Q: The target is bacterial coenzyme PQQ synthesis protein D (PqqD), and the binder is an antibody Fv.

Target: MKKQSNFLDLVFDKNEKYRSETDSQGGVTIFVENKGFFNTIMQKFFKKPRFSQVHLEEFGSFIWPLIDGERNVQQIGIKVKEHFGDKAEPLYPRLVQYLKMLSGYSFVILKK

Starting design: VH: QVQLQESGPGLVKPSETLSLTCTVSGFSVSSHEWHWVRQAPGKGLEWLGVILQNGVPFYNTPFTSRLTISVDTSKNQFSLKLSSVTAADTAVYYCAREYFFAFDHWGQGTLVTVSS VL: EIVLTQSPDFQSVTPKEKVTITCRASQSVLSVLHWYQQKPDQSPKLLIKHASELASGIPSRFSGSGSGTDFTLTINSLEAEDAATYYCQQDDFGKATFGQGTKLEIK

Co-folded model of the target and the binder:
Amino acid sequence: MKKQSNFLDLVFDKNEKYRSETDSQGGVTIFVENKGFFNTIMQKFFKKPRFSQVHLEEFGSFIWPLIDGERNVQQIGIKVKEHFGDKAEPLYPRLVQYLKMLSGYSFVILKK
Amino acid sequence: QVQLQESGPGLVKPSETLSLTCTVSGFSVSSHEWHWVRQAPGKGLEWLGVILQNGVPFYNTPFTSRLTISVDTSKNQFSLKLSSVTAADTAVYYCAREYFFAFDHWGQGTLVTVSS
Amino acid sequence: EIVLTQSPDFQSVTPKEKVTITCRASQSVLSVLHWYQQKPDQSPKLLIKHASELASGIPSRFSGSGSGTDFTLTINSLEAEDAATYYCQQDDFGKATFGQGTKLEIK
């Protein structure tokens, strides 16, 4: 029998292309550079910032520092359950969907 | 301009291995997740499996023992091998790109007939 | 395994009518549900992603709604070119499944 892959065994890391900051309340913001000639012109004339900000809500802000290139999805889930208790349910469906969303935006990358 | 194209033999004998390749243009095969989906004549869509950006495959449960999905980054291709085929494996085979959970690009499909 | 059940299996429709197709999941899929259109002898085409977001280039007469287990695809003022088979699809831990399909024909 060929070994079947399990998504819970995957390991993600933050994509170093994107800078993030954590505020005093634990809220995480990911900064995405607006690269393009048009955006440069808008910043010059309309005083818009060079970066778009992606604010993570409470669930994502808690998970973000746990995405460390070493913990697998199951291990992240253990921490999420410890912190949120029953409010985390359905735990692994939500966690997997969230990680896949972050990966889709390239904010995280697969290690293993 | 992402384009996907399936290629491979259209006729496979029972008990042999069905082998298909999907050639990707417009994006690196390493940048996304890639799926195989099939459709038996007159039937609905059936998901077969995916290969993730890191080369780890996931297979639909009935196919776990017979299906192998792999990637060749140097050719910008990913491939399907389905062993021990029967007439039930006759279908149009599609490759597809996943983008935010949805399959936003599909190949044109290639019919594989399993027949003596 | 999550099973998606579409309703109806088949519907013969008149142009300009409003058409509603449903997809019911055996377990919650949150909002990760997508709709595809497949015309005869063609590849599937993404219509709606994440329950309600129109895919690029899709006419505004198509809309989607729902969350959890119950989802709806609506075609307002059907056009002849909308004759096709429609599939819902969900993602469960990286594994996808499709509904059985709903075939629309024009009277």

How does this design sit?

A: Every structure and outcome here is a computed prediction, with no binding measurement behind it. H: and L: mark the binder's heavy and light chains, each numbered sequentially, and target residues have no prefix.

CDR-H3, CDR-L1 and CDR-L3 cover the helical stretch from Tyr92 to Tyr105, where H:Glu98 and L:Asp91 form salt bridges with Lys100. CDR-H2 lies against Phe7, Leu10 and Leu110, and the heavy framework reaches Lys2 and Gln4. This design is the initial reference, the running best from which each variant is made.

Q: What does H:Glu33→Trp do in CDR-H1?

A: The glutamate only grazes Lys100 and Leu110. With tryptophan, predicted affinity rises sharply, and this variant becomes the reference. The indole rests against Phe7 and Lys100, probably filling nonpolar space that a short, charged side chain leaves open.

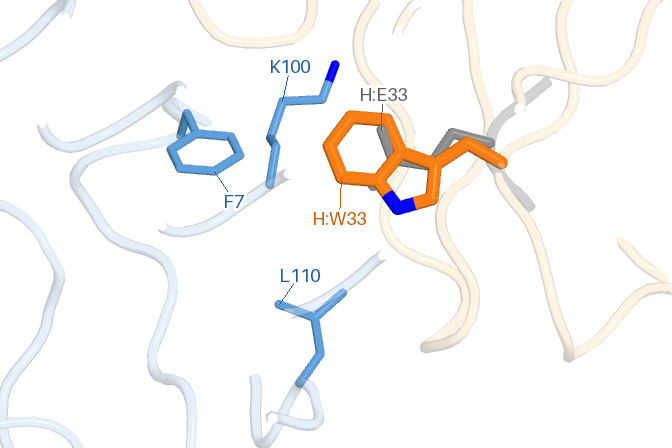
H:Glu33→Trp beside Phe7, Lys100 and Leu110, with the old side chain gray, the new one orange and target residues blue. Each close-up shows one of several predicted models, with close polar atoms joined by dashes; only those that persist from model to model count as bonds in the text.

Q: What about H:Gln53→Thr, L:Glu53→Thr and L:Lys95→Arg together?

A: H:Gln53 in CDR-H2 brushes Ser103 and Leu110, L:Glu53 in CDR-L2 has no lasting contact, and L:Lys95 in CDR-L3 leans on Gln4. Predicted affinity rises, and all three edits carry forward. H:Thr53 skims Leu110, L:Thr53 skims Thr40 and Lys44, and L:Arg95 has no stable partner. H:Asn54 gains a hydrogen bond to the Lys111 backbone, which may help, but no single edit can take the credit.

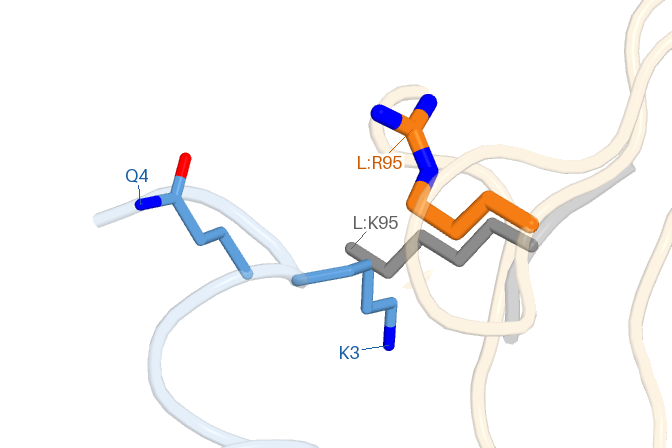
L:Lys95→Arg, shown with Lys3 and Gln4.

Q: How does H:Phe58→Asn fare with H:Phe100→Pro and L:Arg95→Lys?

A: H:Phe58 in CDR-H2 contacts Asn6, Phe7 and Leu10, H:Phe100 in CDR-H3 covers Ile41, Met101, Gly104 and Tyr105, and L:Arg95 is unengaged. Predicted affinity falls steeply, so the reference stays. The variant cannot be placed reliably on the target. Losing both aromatic rings is a plausible cause, and proline may also distort the loop.

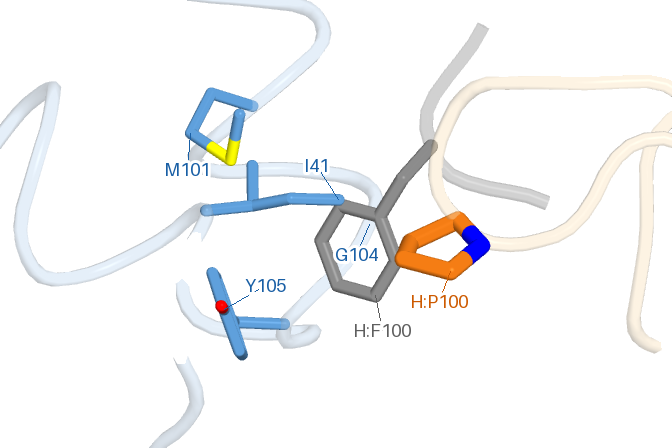
H:Phe100→Pro, overlaid on the reference pose near Ile41, Met101, Gly104 and Tyr105.

Q: And H:Leu52→Asn with H:Phe100→Asp and L:Asp91→Ala?

A: H:Leu52 in CDR-H2 meets Leu10 and Leu110, H:Phe100 covers the patch around Gly104, and L:Asp91 in CDR-L3 pairs with Lys100. There is a large fall in predicted affinity, and the reference holds. With no dependable pose, the new contacts are unknown. Turning hydrophobic side chains polar while removing a salt bridge probably costs too much.

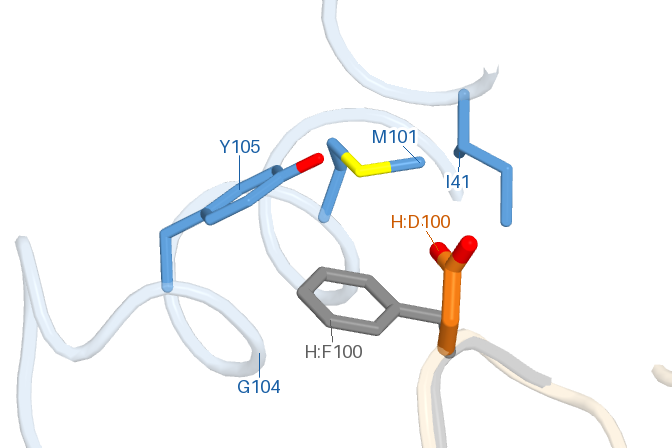
H:Phe100→Asp, overlaid on the reference pose near Ile41, Met101, Gly104 and Tyr105.

Q: What does L:Arg95→Lys do alone?

A: The arginine has no consistent contact. Predicted affinity is about level, and arginine stays. Lysine grazes Gln4, while L:His50 loses its contact with Ile41 and its backbone hydrogen bond to Lys44, suggesting that those interactions matter little.

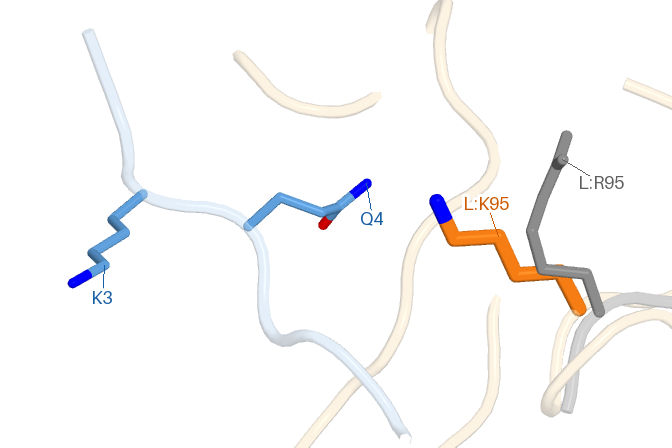
L:Arg95→Lys, shown with Lys3 and Gln4.

Q: And L:Thr53→Glu?

A: The threonine lightly touches Thr40 and Lys44. Predicted affinity hardly moves, so the reference is kept. Glutamate finds no lasting partner. Either light-chain edit in the reference can thus be undone singly, which hints that H:Thr53 matters, although it is never tested alone.

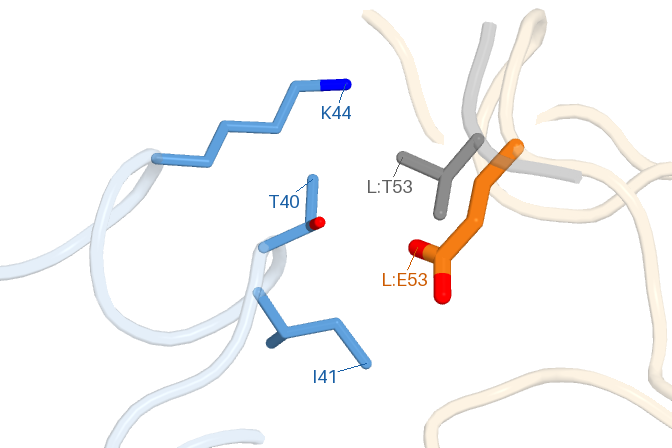
L:Thr53→Glu, shown with Thr40, Ile41 and Lys44.

Q: What happens with L:Leu30→Glu, L:Gly94→Leu and L:Arg95→Thr?

A: L:Leu30 in CDR-L1 lies against Arg94 and Gln97. In CDR-L3, L:Gly94 just reaches Phe7 and Lys100, and L:Arg95 is free. Predicted affinity falls sharply, and the variant is dropped. L:Glu30 keeps only a faint touch on Gln97, L:Leu94 meets Phe7, L:Thr95 is unengaged, and L:His50 loses Ile41 and Lys44. Lost packing at L:30 and added bulk at L:94 could both contribute.

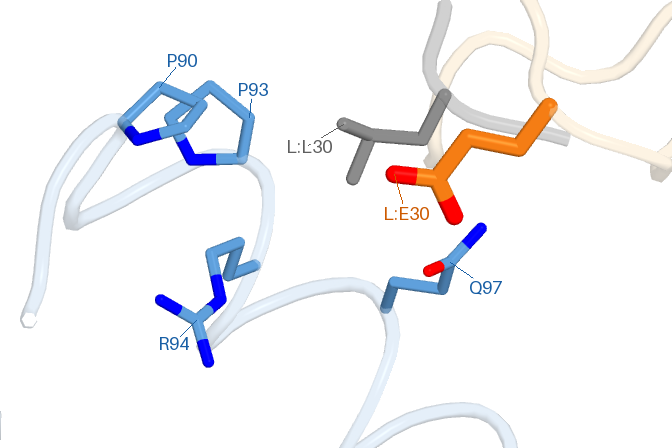
L:Leu30→Glu, shown with Pro90, Pro93, Arg94 and Gln97.

Q: How about H:Phe100→Tyr, L:Phe93→Leu and L:Arg95→Ser?

A: H:Phe100 spans Ile41, Met101, Gly104 and Tyr105, L:Phe93 in CDR-L3 sits on Tyr92, Pro93 and Val96, and L:Arg95 has no partner. This variant falls far below the reference in predicted affinity and is set aside. L:Leu93 keeps only Val96, H:Tyr100 keeps only Gly104 and Tyr105, and L:Ser95 makes no stable contact. L:His50 again lets go. Thinner coverage of the helix is the likely cause, though the edits cannot be separated.

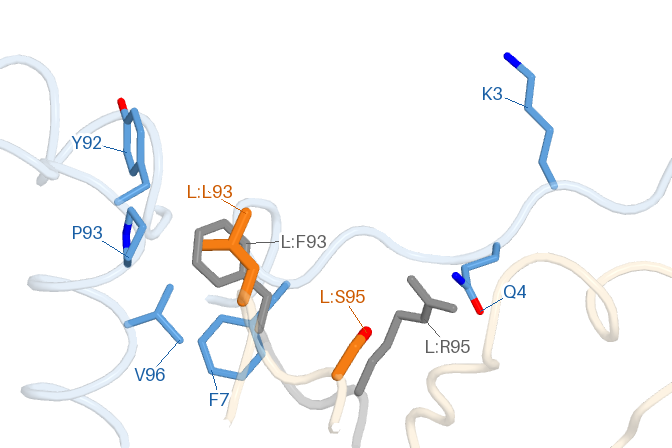
L:Phe93→Leu and L:Arg95→Ser, shown with Gln4, Phe7, Tyr92, Pro93 and Val96.

Q: What does L:Ser31→Asp do in CDR-L1?

A: The serine has no persistent contact. Predicted affinity is essentially unchanged, and the reference stands. Aspartate hydrogen-bonds to Gln97, while L:His50 loses Ile41 and Lys44. The new bond may do little more than replace bonds to water.

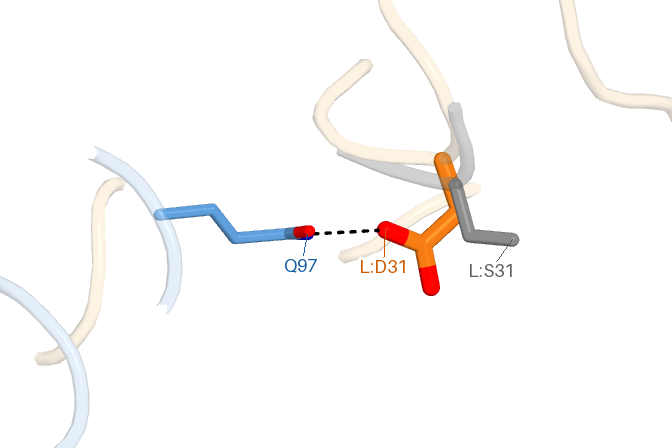
L:Ser31→Asp, shown with Gln97.

Q: And L:Asp92→Leu in CDR-L3?

A: The aspartate has no regular partner on the target. Leucine makes predicted affinity rise, giving a new reference. It settles against Pro93 and Gln97, probably burying helix surface that suits a nonpolar side chain. Elsewhere, H:Trp33 reaches Leu110, L:Asp91 adds a backbone hydrogen bond to Lys100, and L:Arg95 bonds to Gln4, while L:His50 loses its bond to Lys44.

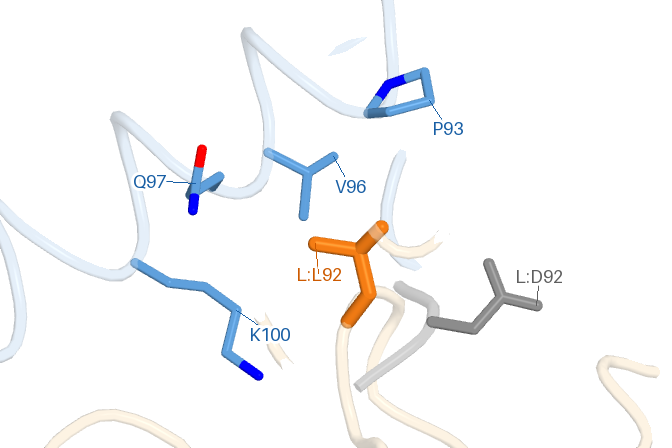
L:Asp92→Leu, shown with Pro93, Val96, Gln97 and Lys100.

Q: What follows from L:Leu30→Phe?

A: The leucine now contacts Pro93, Arg94 and Gln97. Predicted affinity falls a long way, so leucine stays. Phenylalanine keeps those partners and adds Pro90, so the contacts do not explain the loss. The rigid ring may fit this spot poorly.

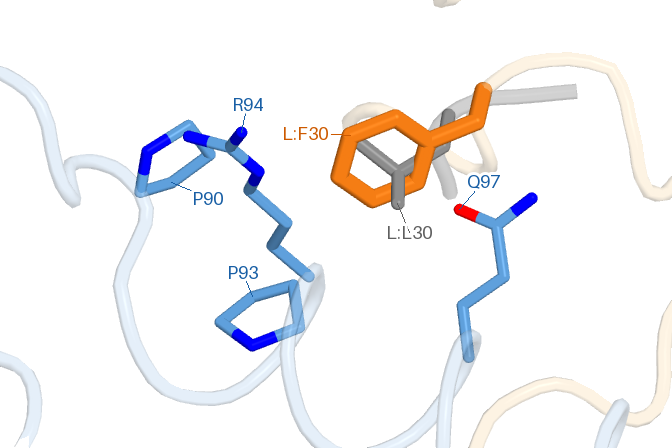
L:Leu30→Phe, shown with Pro90, Pro93, Arg94 and Gln97.

Q: How does L:Gly94→His compare?

A: The glycine makes glancing contact with Phe7 and Lys100. Predicted affinity falls, and the edit is not kept. Histidine lies against Phe7, as leucine does in this position. Both variants lose ground, so the loop may need glycine's small size or backbone freedom.

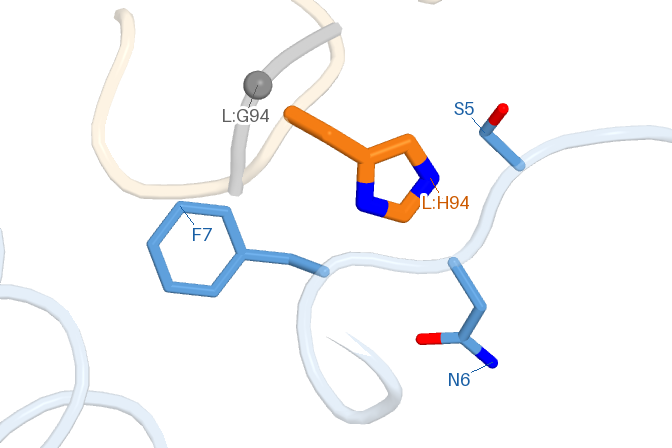
L:Gly94→His, shown with Ser5, Asn6 and Phe7.

Q: What about H:Phe100→His?

A: In this reference, the phenylalanine covers Met101, Gly104 and Tyr105. The edit brings a fall in predicted affinity and is discarded. Histidine retains Gly104 and Tyr105 but, like tyrosine, loses Met101. The patch seems to prefer a wholly nonpolar ring, which also fits the proline and aspartate variants.

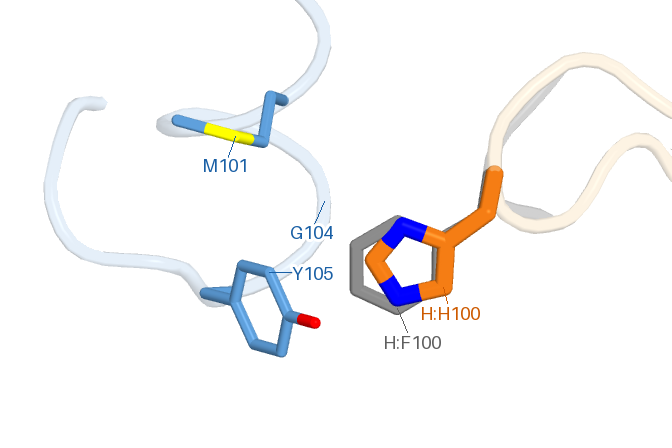
H:Phe100→His, shown with Met101, Gly104 and Tyr105.

Q: And H:Phe101→Trp with L:Val32→Ile and L:Asp91→Glu?

A: H:Phe101 in CDR-H3 contacts Gln97, Lys100 and Met101, and L:Val32 in CDR-L1 touches Gln97. L:Asp91 holds Lys100 through a salt bridge and a backbone hydrogen bond. Predicted affinity falls, leaving the reference in place. Each new residue keeps the same contacts, but L:Leu92 loses Gln97. All three are larger, so together they may crowd the helix.

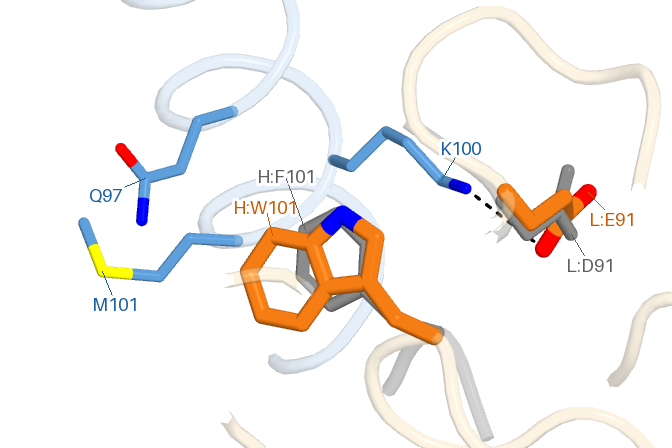
H:Phe101→Trp and L:Asp91→Glu, shown with Gln97, Lys100 and Met101.

Q: What does H:Phe58→Tyr do?

A: The phenylalanine lies along Ser5, Asn6, Phe7 and Leu10. Predicted affinity falls heavily, and the reference remains. Tyrosine hydrogen-bonds to the backbone of Asn6 and Phe7 but loses Leu10. H:Trp33 also loses Leu110, and the hydrogen bonds from the H:Pro57 backbone to Ser5 and from L:Arg95 to Gln4 disappear. Accommodating the hydroxyl probably shifts the target's N-terminal segment.

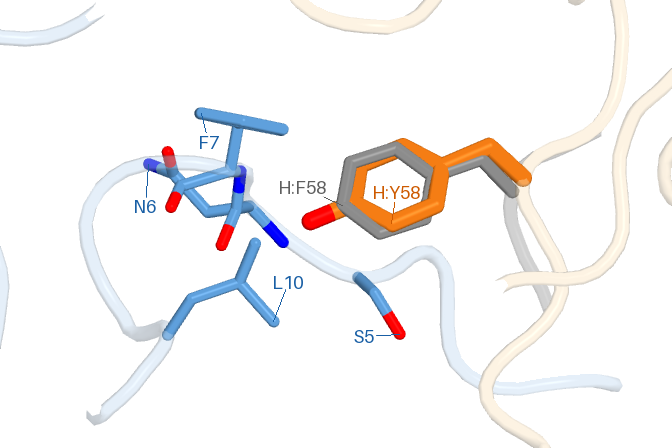
H:Phe58→Tyr, shown with Ser5, Asn6, Phe7 and Leu10.

Q: How about L:Val32→Asp?

A: The valine rests on Gln97. Predicted affinity holds roughly steady, and valine is retained. Aspartate only brushes Gln97, but L:Ser31 gains a hydrogen bond to that residue, which may compensate.

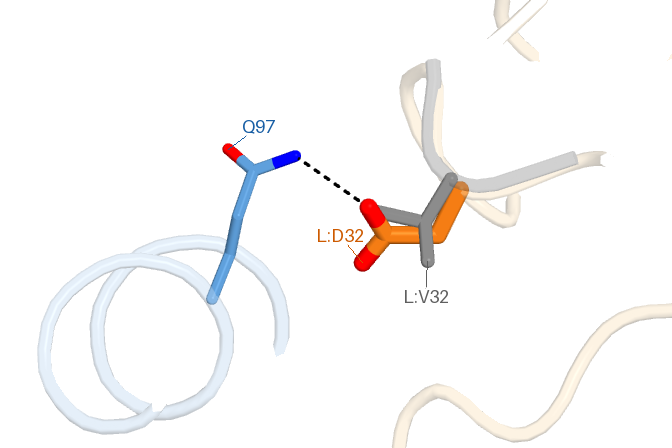
L:Val32→Asp, shown with Gln97.

Q: Which design is best overall?

A: It is the reference carrying H:Glu33→Trp, H:Gln53→Thr, L:Glu53→Thr, L:Asp92→Leu and L:Lys95→Arg. Its predicted affinity is far above that of the start, and its interface is modelled with confidence.

Final design: VH: QVQLQESGPGLVKPSETLSLTCTVSGFSVSSHWWHWVRQAPGKGLEWLGVILTNGVPFYNTPFTSRLTISVDTSKNQFSLKLSSVTAADTAVYYCAREYFFAFDHWGQGTLVTVSS VL: EIVLTQSPDFQSVTPKEKVTITCRASQSVLSVLHWYQQKPDQSPKLLIKHASTLASGIPSRFSGSGSGTDFTLTINSLEAEDAATYYCQQDLFGRATFGQGTKLEIK

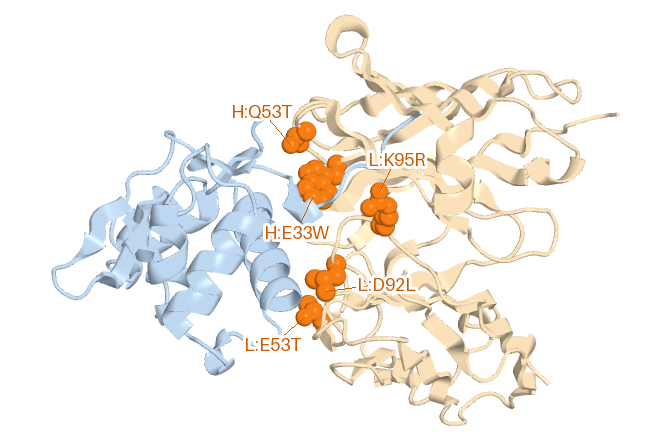
The final complex, with the target pale blue, the binder pale orange and side chains that differ from the start as orange spheres.

Q: What does this target want from a binder?

A: The predictions favor well-fitted nonpolar side chains on two surfaces. Around Phe7, Leu10 and Leu110, they favor tryptophan at H:33 and phenylalanine at H:58, alongside H:Leu52. Along the helix, they favor phenylalanine at H:100 and leucine at L:30 and L:92. H:Phe101 and L:Phe93 also cover the helix, though they, like H:Leu52, are changed only in combination with other edits. Acidic side chains at H:98 and L:91 pair with Lys100, while L:31, L:32, L:53 and L:95 tolerate the single edits tried.

The predictions argue against more polar side chains at H:58 and H:100, a bulky ring at L:30, and replacing glycine with a large residue at L:94. Extra contacts or hydrogen bonds do not by themselves raise predicted affinity, and the clearest gains come from placing a hydrophobic side chain where a charged one does little.